User: The target is a DUF2760 domain-containing protein from Planctomycetaceae.

Target sequence: MIHLGTAFRAFFGTLFNDQKAALVEEALGGKNVAASLPAPTARETSVPQATPPARSPVVEPSQNPAVTFLSMLQREARFVDFLQEDLGGFDDAQIGAVARDIHRDCRTVVKRVFALERVESREEGSRVTIDATQARLWKVTGKVEGGPPFTGAIVHSGWRATRCELPQYAGSVETALLIAPAELEV

Starting minibinder: DERRPGESIEEYVRRRKRALHKAGFPMPDLILRMAEIEELLAKARREGLGDAEVLRRFREIVARYEARR

The two are predicted to dock like this:
């Protein structure tokens, strides 16, 4: 019982807090490319056509980046299968035997998509001073009196993405929320 | 899949284990299969099992789970 809770907490806390918020903002901002760009020159200028003016497509199929990322984790690590499984019937050694493979495969996906690095490279436990600009990337706790600069011990180095590269969605509107297809063997 | 040149038996078994992880077995069955494979490797280290014995036992584990599909 206690062993499952420990693995559960360590594994899920980071995923749901940080990446969900980032993926939602990215999805909402995805249309910014269309709003902020001159139209791709090839397509818009390609219609000196002998035909009547063509109507622009109203909607291109798209998938929320959160669904895309979860689909990658499921395809490459079986992440959703693992999260949905009731682990109460297994001991820690059994769970550990599969969890190492899932951890490795999730790590591979996360590294490819985000190329993570620490917000702070100095050793955790070191005392540092952070100014107002730096503080935007920090969570400051304890006896916080006044504003920056803050001096204290590094509790956690933090993480930031140095890239965000997700595959383009090639499916349909009907499958835009599909994490993984059901599978039939004939 | 065949063992590669220079690949130890443990390296081979772990590579095959990773491939089996992605096969479409139900997650409860996968957990049990992976646990048996890891126990085999642990036993091999404790008791000094030879490569042929490790391979034989690994194949038995795989065959049992393939029969269940």
């Amino acid at each position: 019982m206690i062993h499952l809770g420990t693995a559960f907490r360590a594994f899920f806390g980071t995923l749901f807090n940080d990446q969900k918020a980032a993926l939602v903002e990215e999805a909402l901002g995805g249309k910014n490319v269309a709003a902020s760009l001159p139209a791709p020159t090839a397509r818009e200028t390609s219609v000196p056509q002998a035909t009547p003016p063509a109507r622009s497509p109203v909607v291109e199929p798209s998938q929320n980046p959160a669904v895309t990322f979860l689909s990658m984790l499921q395809r490459e690590a079986r992440f959703v299968d693992f999260l949905q499984e009731d682990l109460g019937g297994f001991d820690d050694a059994q769970i550990g035997a599969v969890a190492r493979d899932i951890h490795r495969d999730c790590r591979t996906v996360v590294k490819r998509v985000f190329a993570l690095e620490r917000v702070e490279s100095r050793e955790e436990g070191s005392r540092v001073t952070i100014d107002a600009t730096q503080a935007r990337l920090w969570k400051v706790t304890g006896k916080v009196e006044g504003g920056p600069p803050f001096t204290g011990a590094i509790v956690h180095s933090g993480w930031r993405a140095t890239r965000c590269e997700l595959p383009q969605y090639a499916g349909s509107v009907e499958t835009a929320l599909l994490i993984a297809p059901a599978e039939l063997e004939v | 899949d065949e063992r590669r040149p220079g690949e130890s038996i443990e390296e081979y078994v772990r590579r095959r284990k990773r491939a089996l992880h992605k096969a479409g077995f139900p997650m409860p069955d996968l957990i049990l299969r992976m646990a048996e494979i890891e126990e085999l490797l642990a036993k091999a280290r404790r008791e000094g099992l030879g490569d042929a014995e490790v391979l034989r036992r690994f194949r038995e584990i795989v065959a049992r789970y393939e029969a269940r599909r």

All structures and binding effects here are computed, with none tested experimentally.

Is the H21Y, P28R, L30A variant predicted to be a better binder than the starting design?

Reply: Yes, it is predicted to bind better and becomes the working design. The binder's Tyr21 gives up histidine's hydrogen bond to target Asp105, but adds bonds to Ala77 and Arg78 and packing against Val98. Binder Arg28 gains a salt bridge to target Glu85 and reaches Phe90, while binder Ala30 largely withdraws from target Arg78 and Val98. The alanine may make room for the tyrosine, though no edit is isolated.

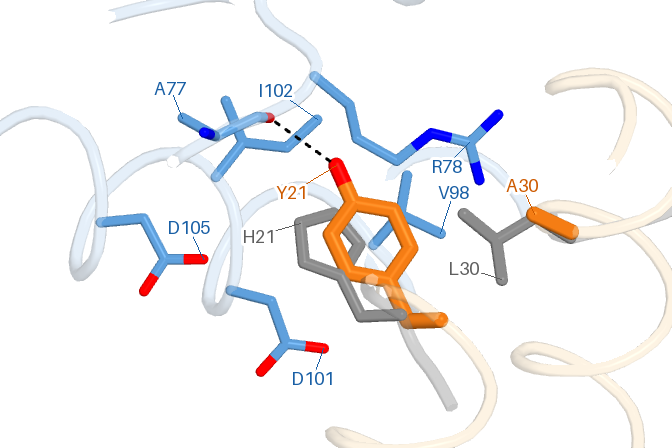
H21Y and L30A, with old side chains gray, new ones orange, and target residues including Arg78 and Val98 blue. These views use one predicted model apiece and draw its polar contacts as dashes; the text counts only contacts that most of the models share.

User: What affinity change is expected for G24H, M27D, E38W?

Reply: A large predicted decrease, with no reliable binding arrangement. The binder's Met27 normally rests against target Arg78, Asp81, Phe82 and Glu85, so aspartate there might be repelled by the two acids.

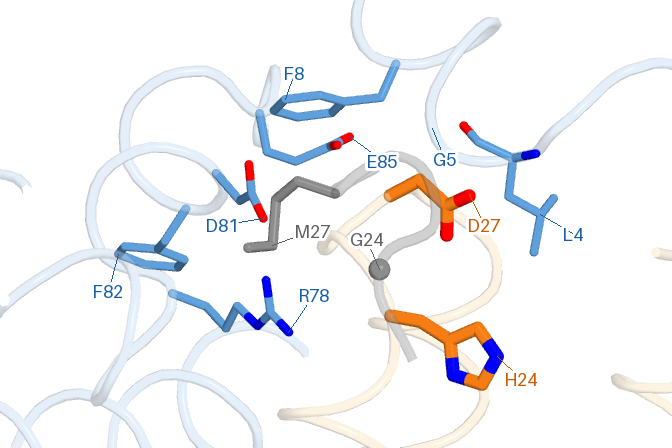
M27D and G24H near target Arg78, Asp81, Phe82 and Glu85.

User: Would the A23Q, G24S, E66K variant be expected to bind less well?

Reply: No, comparable binding is predicted, so the working design stands. The backbone hydrogen bond to target Arg78 simply passes from binder Phe25 to Ser24, and binder positions 23 and 66 make no lasting contact.

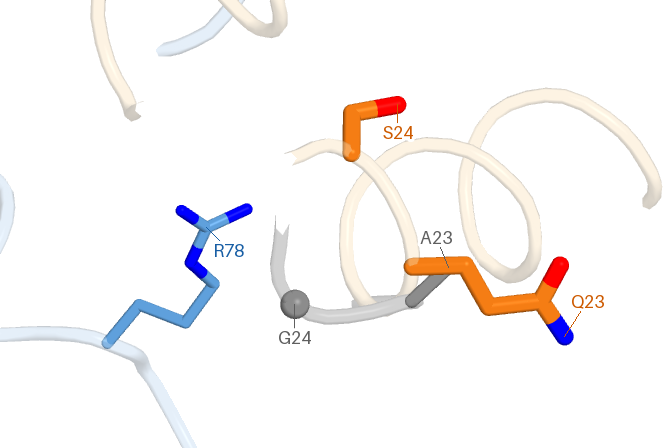
G24S and A23Q near target Arg78, with the old binder overlaid on the new pose.

User: Is D1S, E66R beneficial, detrimental or neutral?

Reply: Beneficial in the predictions, and both edits carry forward. Neither position steadily touches the target, so the cause is unclear. Elsewhere, the binder's Tyr21 trades its hydrogen bond to target Ala77 for one to Asp105.

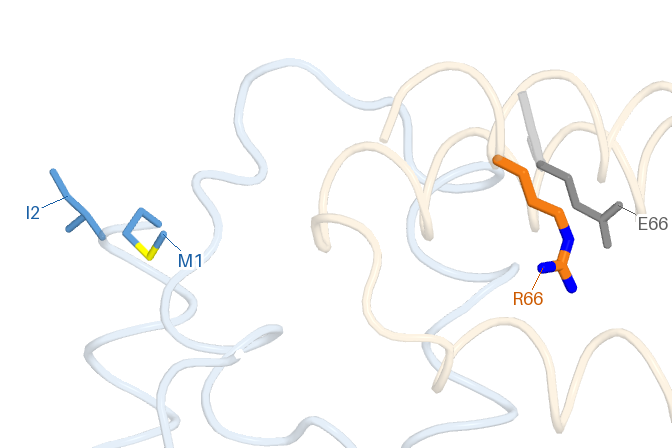
E66R with target Met1 and Ile2.

User: Is the R18Y, K22R, E38F variant modelled as tighter or looser than the working design?

Reply: Much looser, as modelled, and it is dropped. Binder Tyr18 and Arg22 add hydrogen bonds to the target, but Phe38 loses glutamate's contact with target Ala97, and binder Tyr21 loses its bond to target Asp105. New hydrogen bonds need not add up to a gain.

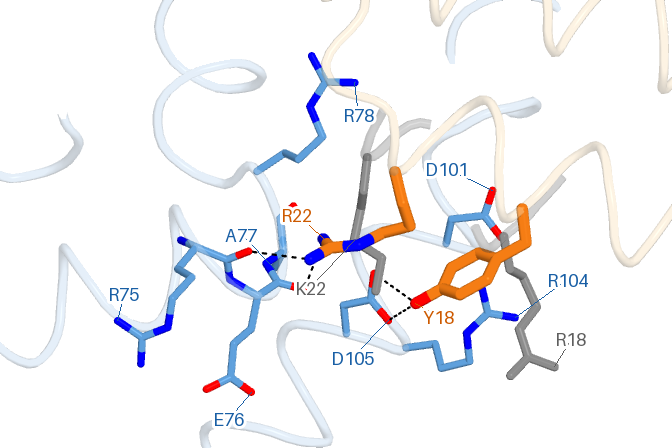
K22R and R18Y near target Arg75, Glu76, Arg104 and Asp105.

User: Would R18L, F25D, I31M be expected to tighten or loosen the grip?

Reply: Loosen it greatly, by prediction. The binder's Leu18 only grazes target Arg104, where arginine packed, and binder Tyr21 loses its hold on target Asp101 and Asp105. Binder Met31 reaches additional hydrophobic residues, apparently without compensating.

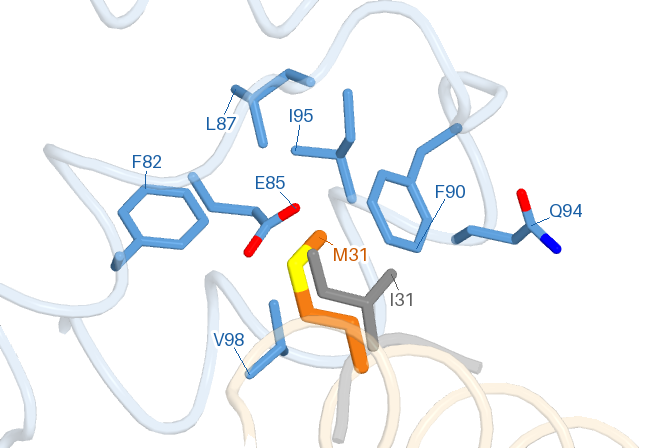
I31M among target Phe82, Leu87, Phe90, Ile95 and Val98.

User: Does K17L, K22I, P26D improve on the working design?

Reply: No, it is predicted to bind far more poorly, in a shifted pose. The binder's Lys17 and Lys22 form salt bridges with target Asp101 and Asp105, which hydrophobic replacements cannot supply.

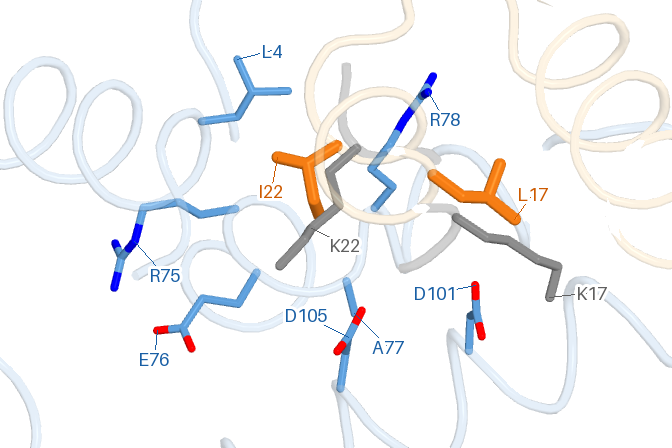
K22I and K17L near target Glu76, Asp101 and Asp105.

User: How is affinity expected to change with P26S, M34A, R59E?

Reply: An increase is expected, and all three join the working design. The binder's Ala34 still meets target Ala97 and Val98, suggesting that methionine's bulk is unnecessary. Binder position 26 still only brushes the target and 59 stays clear, so the contacts leave the gain unexplained.

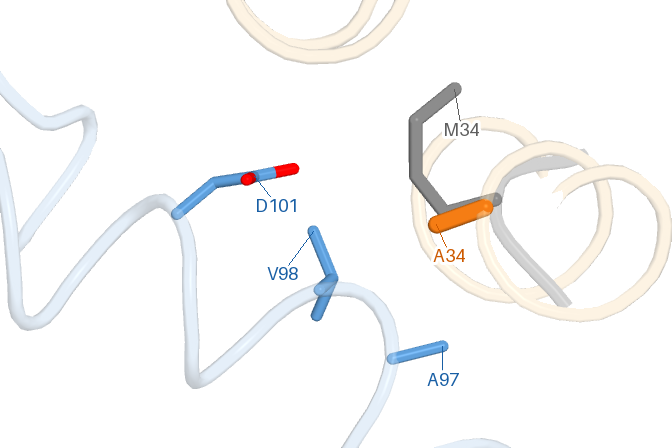
M34A beside target Ala97, Val98 and Asp101.

User: Should the S26D, A35L variant be expected to bind less well?

Reply: Yes, it is expected to bind far less well, and no dependable pose emerges. The binder's Ala35 lies against target Gln94, where leucine may not fit, though the new charge in the binder's loop could also matter.

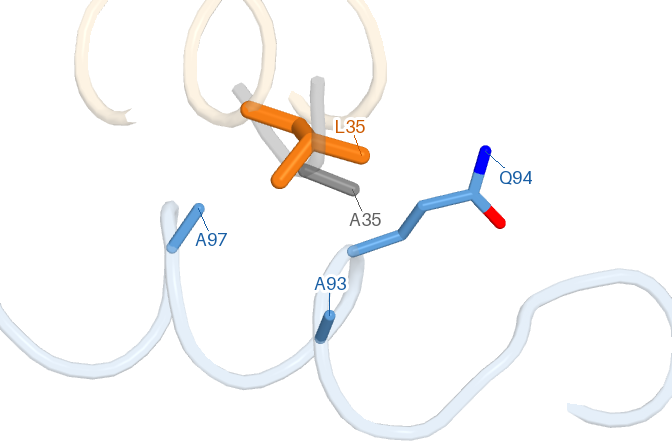
A35L beside target Ala93, Gln94 and Ala97.

User: Which label suits I31V, A34V: beneficial, detrimental or neutral?

Reply: Detrimental, by a large predicted margin. Both positions in the binder's second helix keep their partners, but the pose moves and binder Lys17 and Tyr21 lose hydrogen bonds to target Ala97 and Asp105. Redistributing bulk may change how the helix sits.

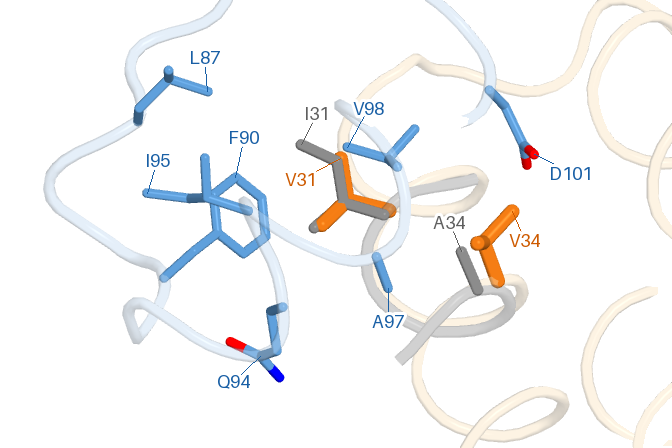
I31V and A34V near target Phe90, Gln94, Ala97 and Val98.

User: Is K17R, I31V expected to give a tighter or a looser binder?

Reply: A far looser one, by prediction. The binder's Arg17 preserves lysine's salt bridge to target Asp101 but not its packing there. The shorter binder Val31 no longer reaches target Val98, possibly leaving a gap.

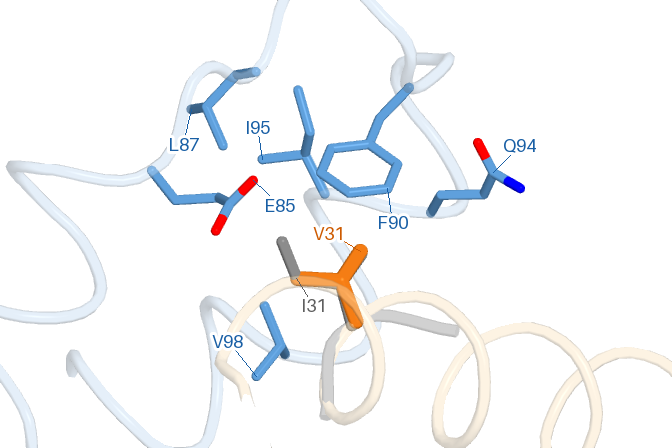
I31V near target Phe90, Gln94 and Val98.

User: What would R18L, S26N do to the grip?

Reply: It is predicted to loosen sharply. Binder residue 18 switches from target Arg104 to Asp101, while binder Tyr21 loses contacts with target Val98, Asp101 and Asp105. Arg18 may therefore help seat the first helix despite facing a like charge.

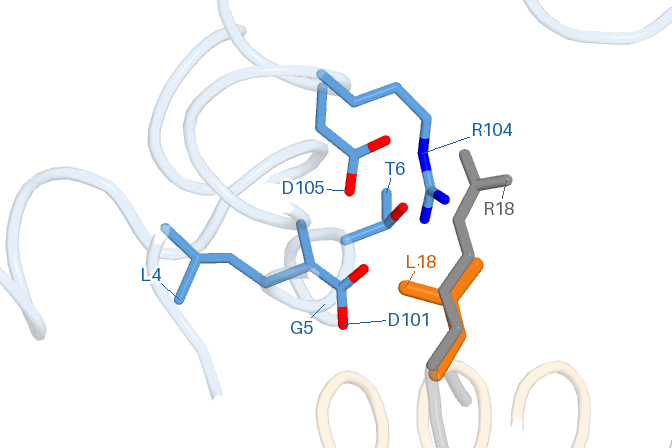
R18L near target Asp101, Arg104 and Asp105, with the old binder overlaid on the new pose.

User: Is the S26A, I31M, R69K variant predicted to be a better binder than the working design?

Reply: No, it is computed to be poorer. The binder's Met31 gains target Leu87 and Ile95 but leaves Gln94, and the other edited positions hardly engage the target. Isoleucine's size and branched shape may suit this patch better than a flexible chain.

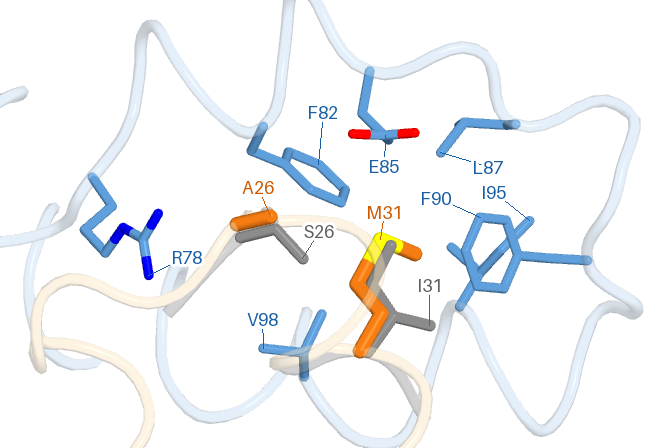
I31M and S26A with target Arg78, Leu87, Phe90 and Ile95.

User: What is the expected affinity change for K22Y, S26W, A34W?

Reply: A steep predicted drop, without a trustworthy pose. Plausibly, the binder misses the salt bridge from its Lys22 to target Asp105, and tryptophan at 34 crowds target Ala97 and Val98.

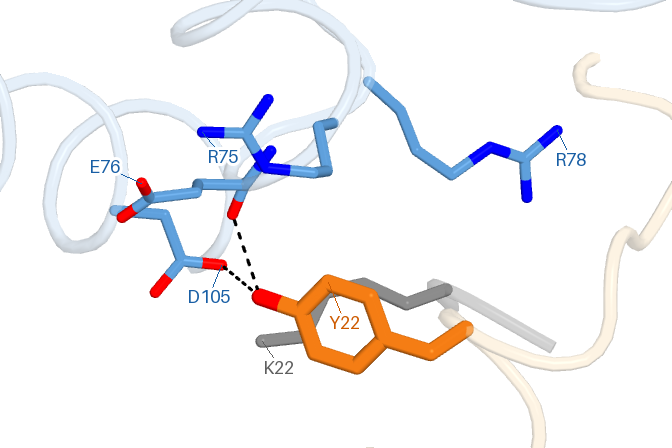
K22Y near target Arg75, Glu76, Arg78 and Asp105.

User: Would the Y21K, I31V, E38V variant be expected to bind less well?

Reply: Yes, it is predicted to bind much more weakly, and the binder shifts. Its Lys21 forms a salt bridge with target Asp105 but lacks tyrosine's packing against Ala77, Arg78 and Val98. Charge may be a poor substitute for the ring, although the valines could share the blame.

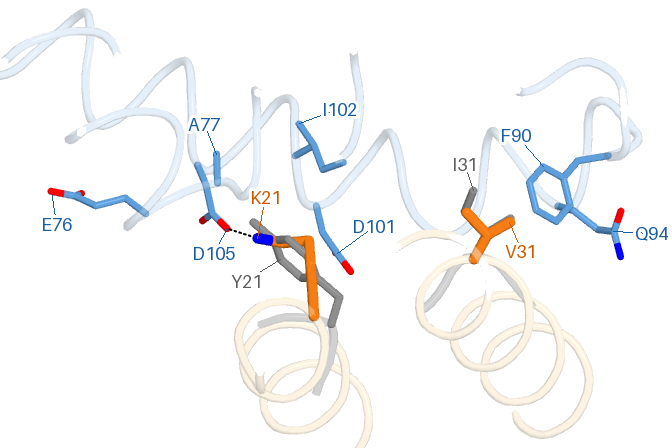
Y21K and I31V near target Phe90, Asp101, Ile102 and Asp105.

User: Does A30Y, E38L count as beneficial, detrimental or neutral?

Reply: Strongly detrimental, as modelled. The binder's Tyr30 packs against target Val98 and hydrogen-bonds to Asp101, but binder Arg18, Tyr21 and Ala34 each lose a contact. Since binder Leu38 still meets target Ala97, crowding at 30 seems the likelier cause.

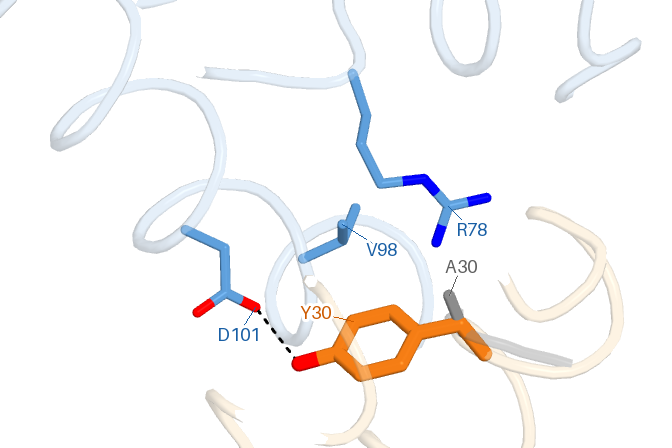
A30Y beside target Arg78, Val98 and Asp101.

User: Is the R33M, A35G variant modelled as tighter or looser than the working design?

Reply: Tighter, by prediction, and both edits are kept. Binder position 33 stays off the interface, and Gly35 only skims target Gln94, where alanine packed. Binder Lys17 gains packing against target Ala97, and binder Tyr21 and Lys22 gain hydrogen bonds to the target backbone at Ala77 and Glu76. Removing the methyl group may let the binder settle closer.

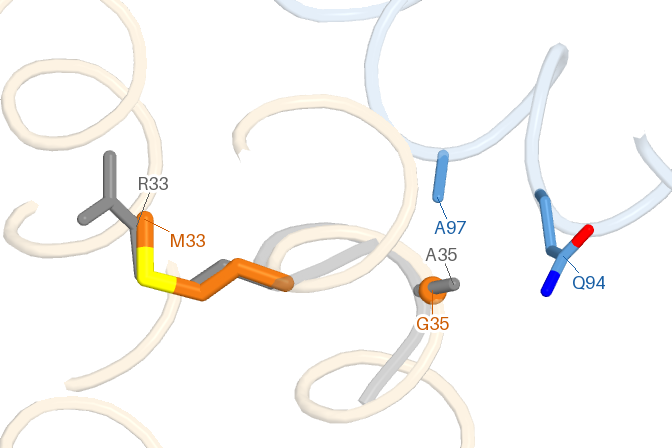
A35G and R33M with target Gln94 and Ala97.

User: Which design is best overall?

Reply: This latest one, predicted to bind far better than the start, with a confidently modelled interface. It carries D1S, H21Y, P26S, P28R, L30A, R33M, M34A, A35G, R59E and E66R.

Final sequence: SERRPGESIEEYVRRRKRALYKAGFSMRDAILMAGEIEELLAKARREGLGDAEVLRRFEEIVARYRARR

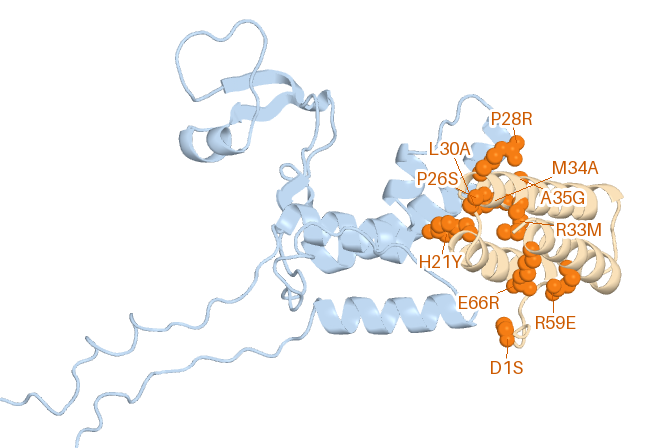
The final complex, with the target pale blue, the binder pale orange and side chains changed from the start as orange spheres.

User: What does this target want from a binder?

Reply: On the binder's first helix, the predictions favor lysines at 17 and 22 to pair with target Asp101 and Asp105, arginine retained at 18, and tyrosine at 21, which combines broad packing with hydrogen bonds. The following loop offers its backbone to target Arg78.

On the second helix, they favor hydrophobic Met27, Ile31 and Leu32, along with Arg28, over the target patch formed by Phe82, Phe90 and Val98. Small residues suit binder positions 30, 34 and 35, facing the target helix from Gln94 to Val98, with binder Glu38 retained beside them.

The predictions disfavor variants that add bulk at those small positions, put an acid at 27, or replace the binder's Ile31, Tyr21 or the basic residues at 17, 18 and 22. Because the edits come in groups, each single-position preference remains an inference.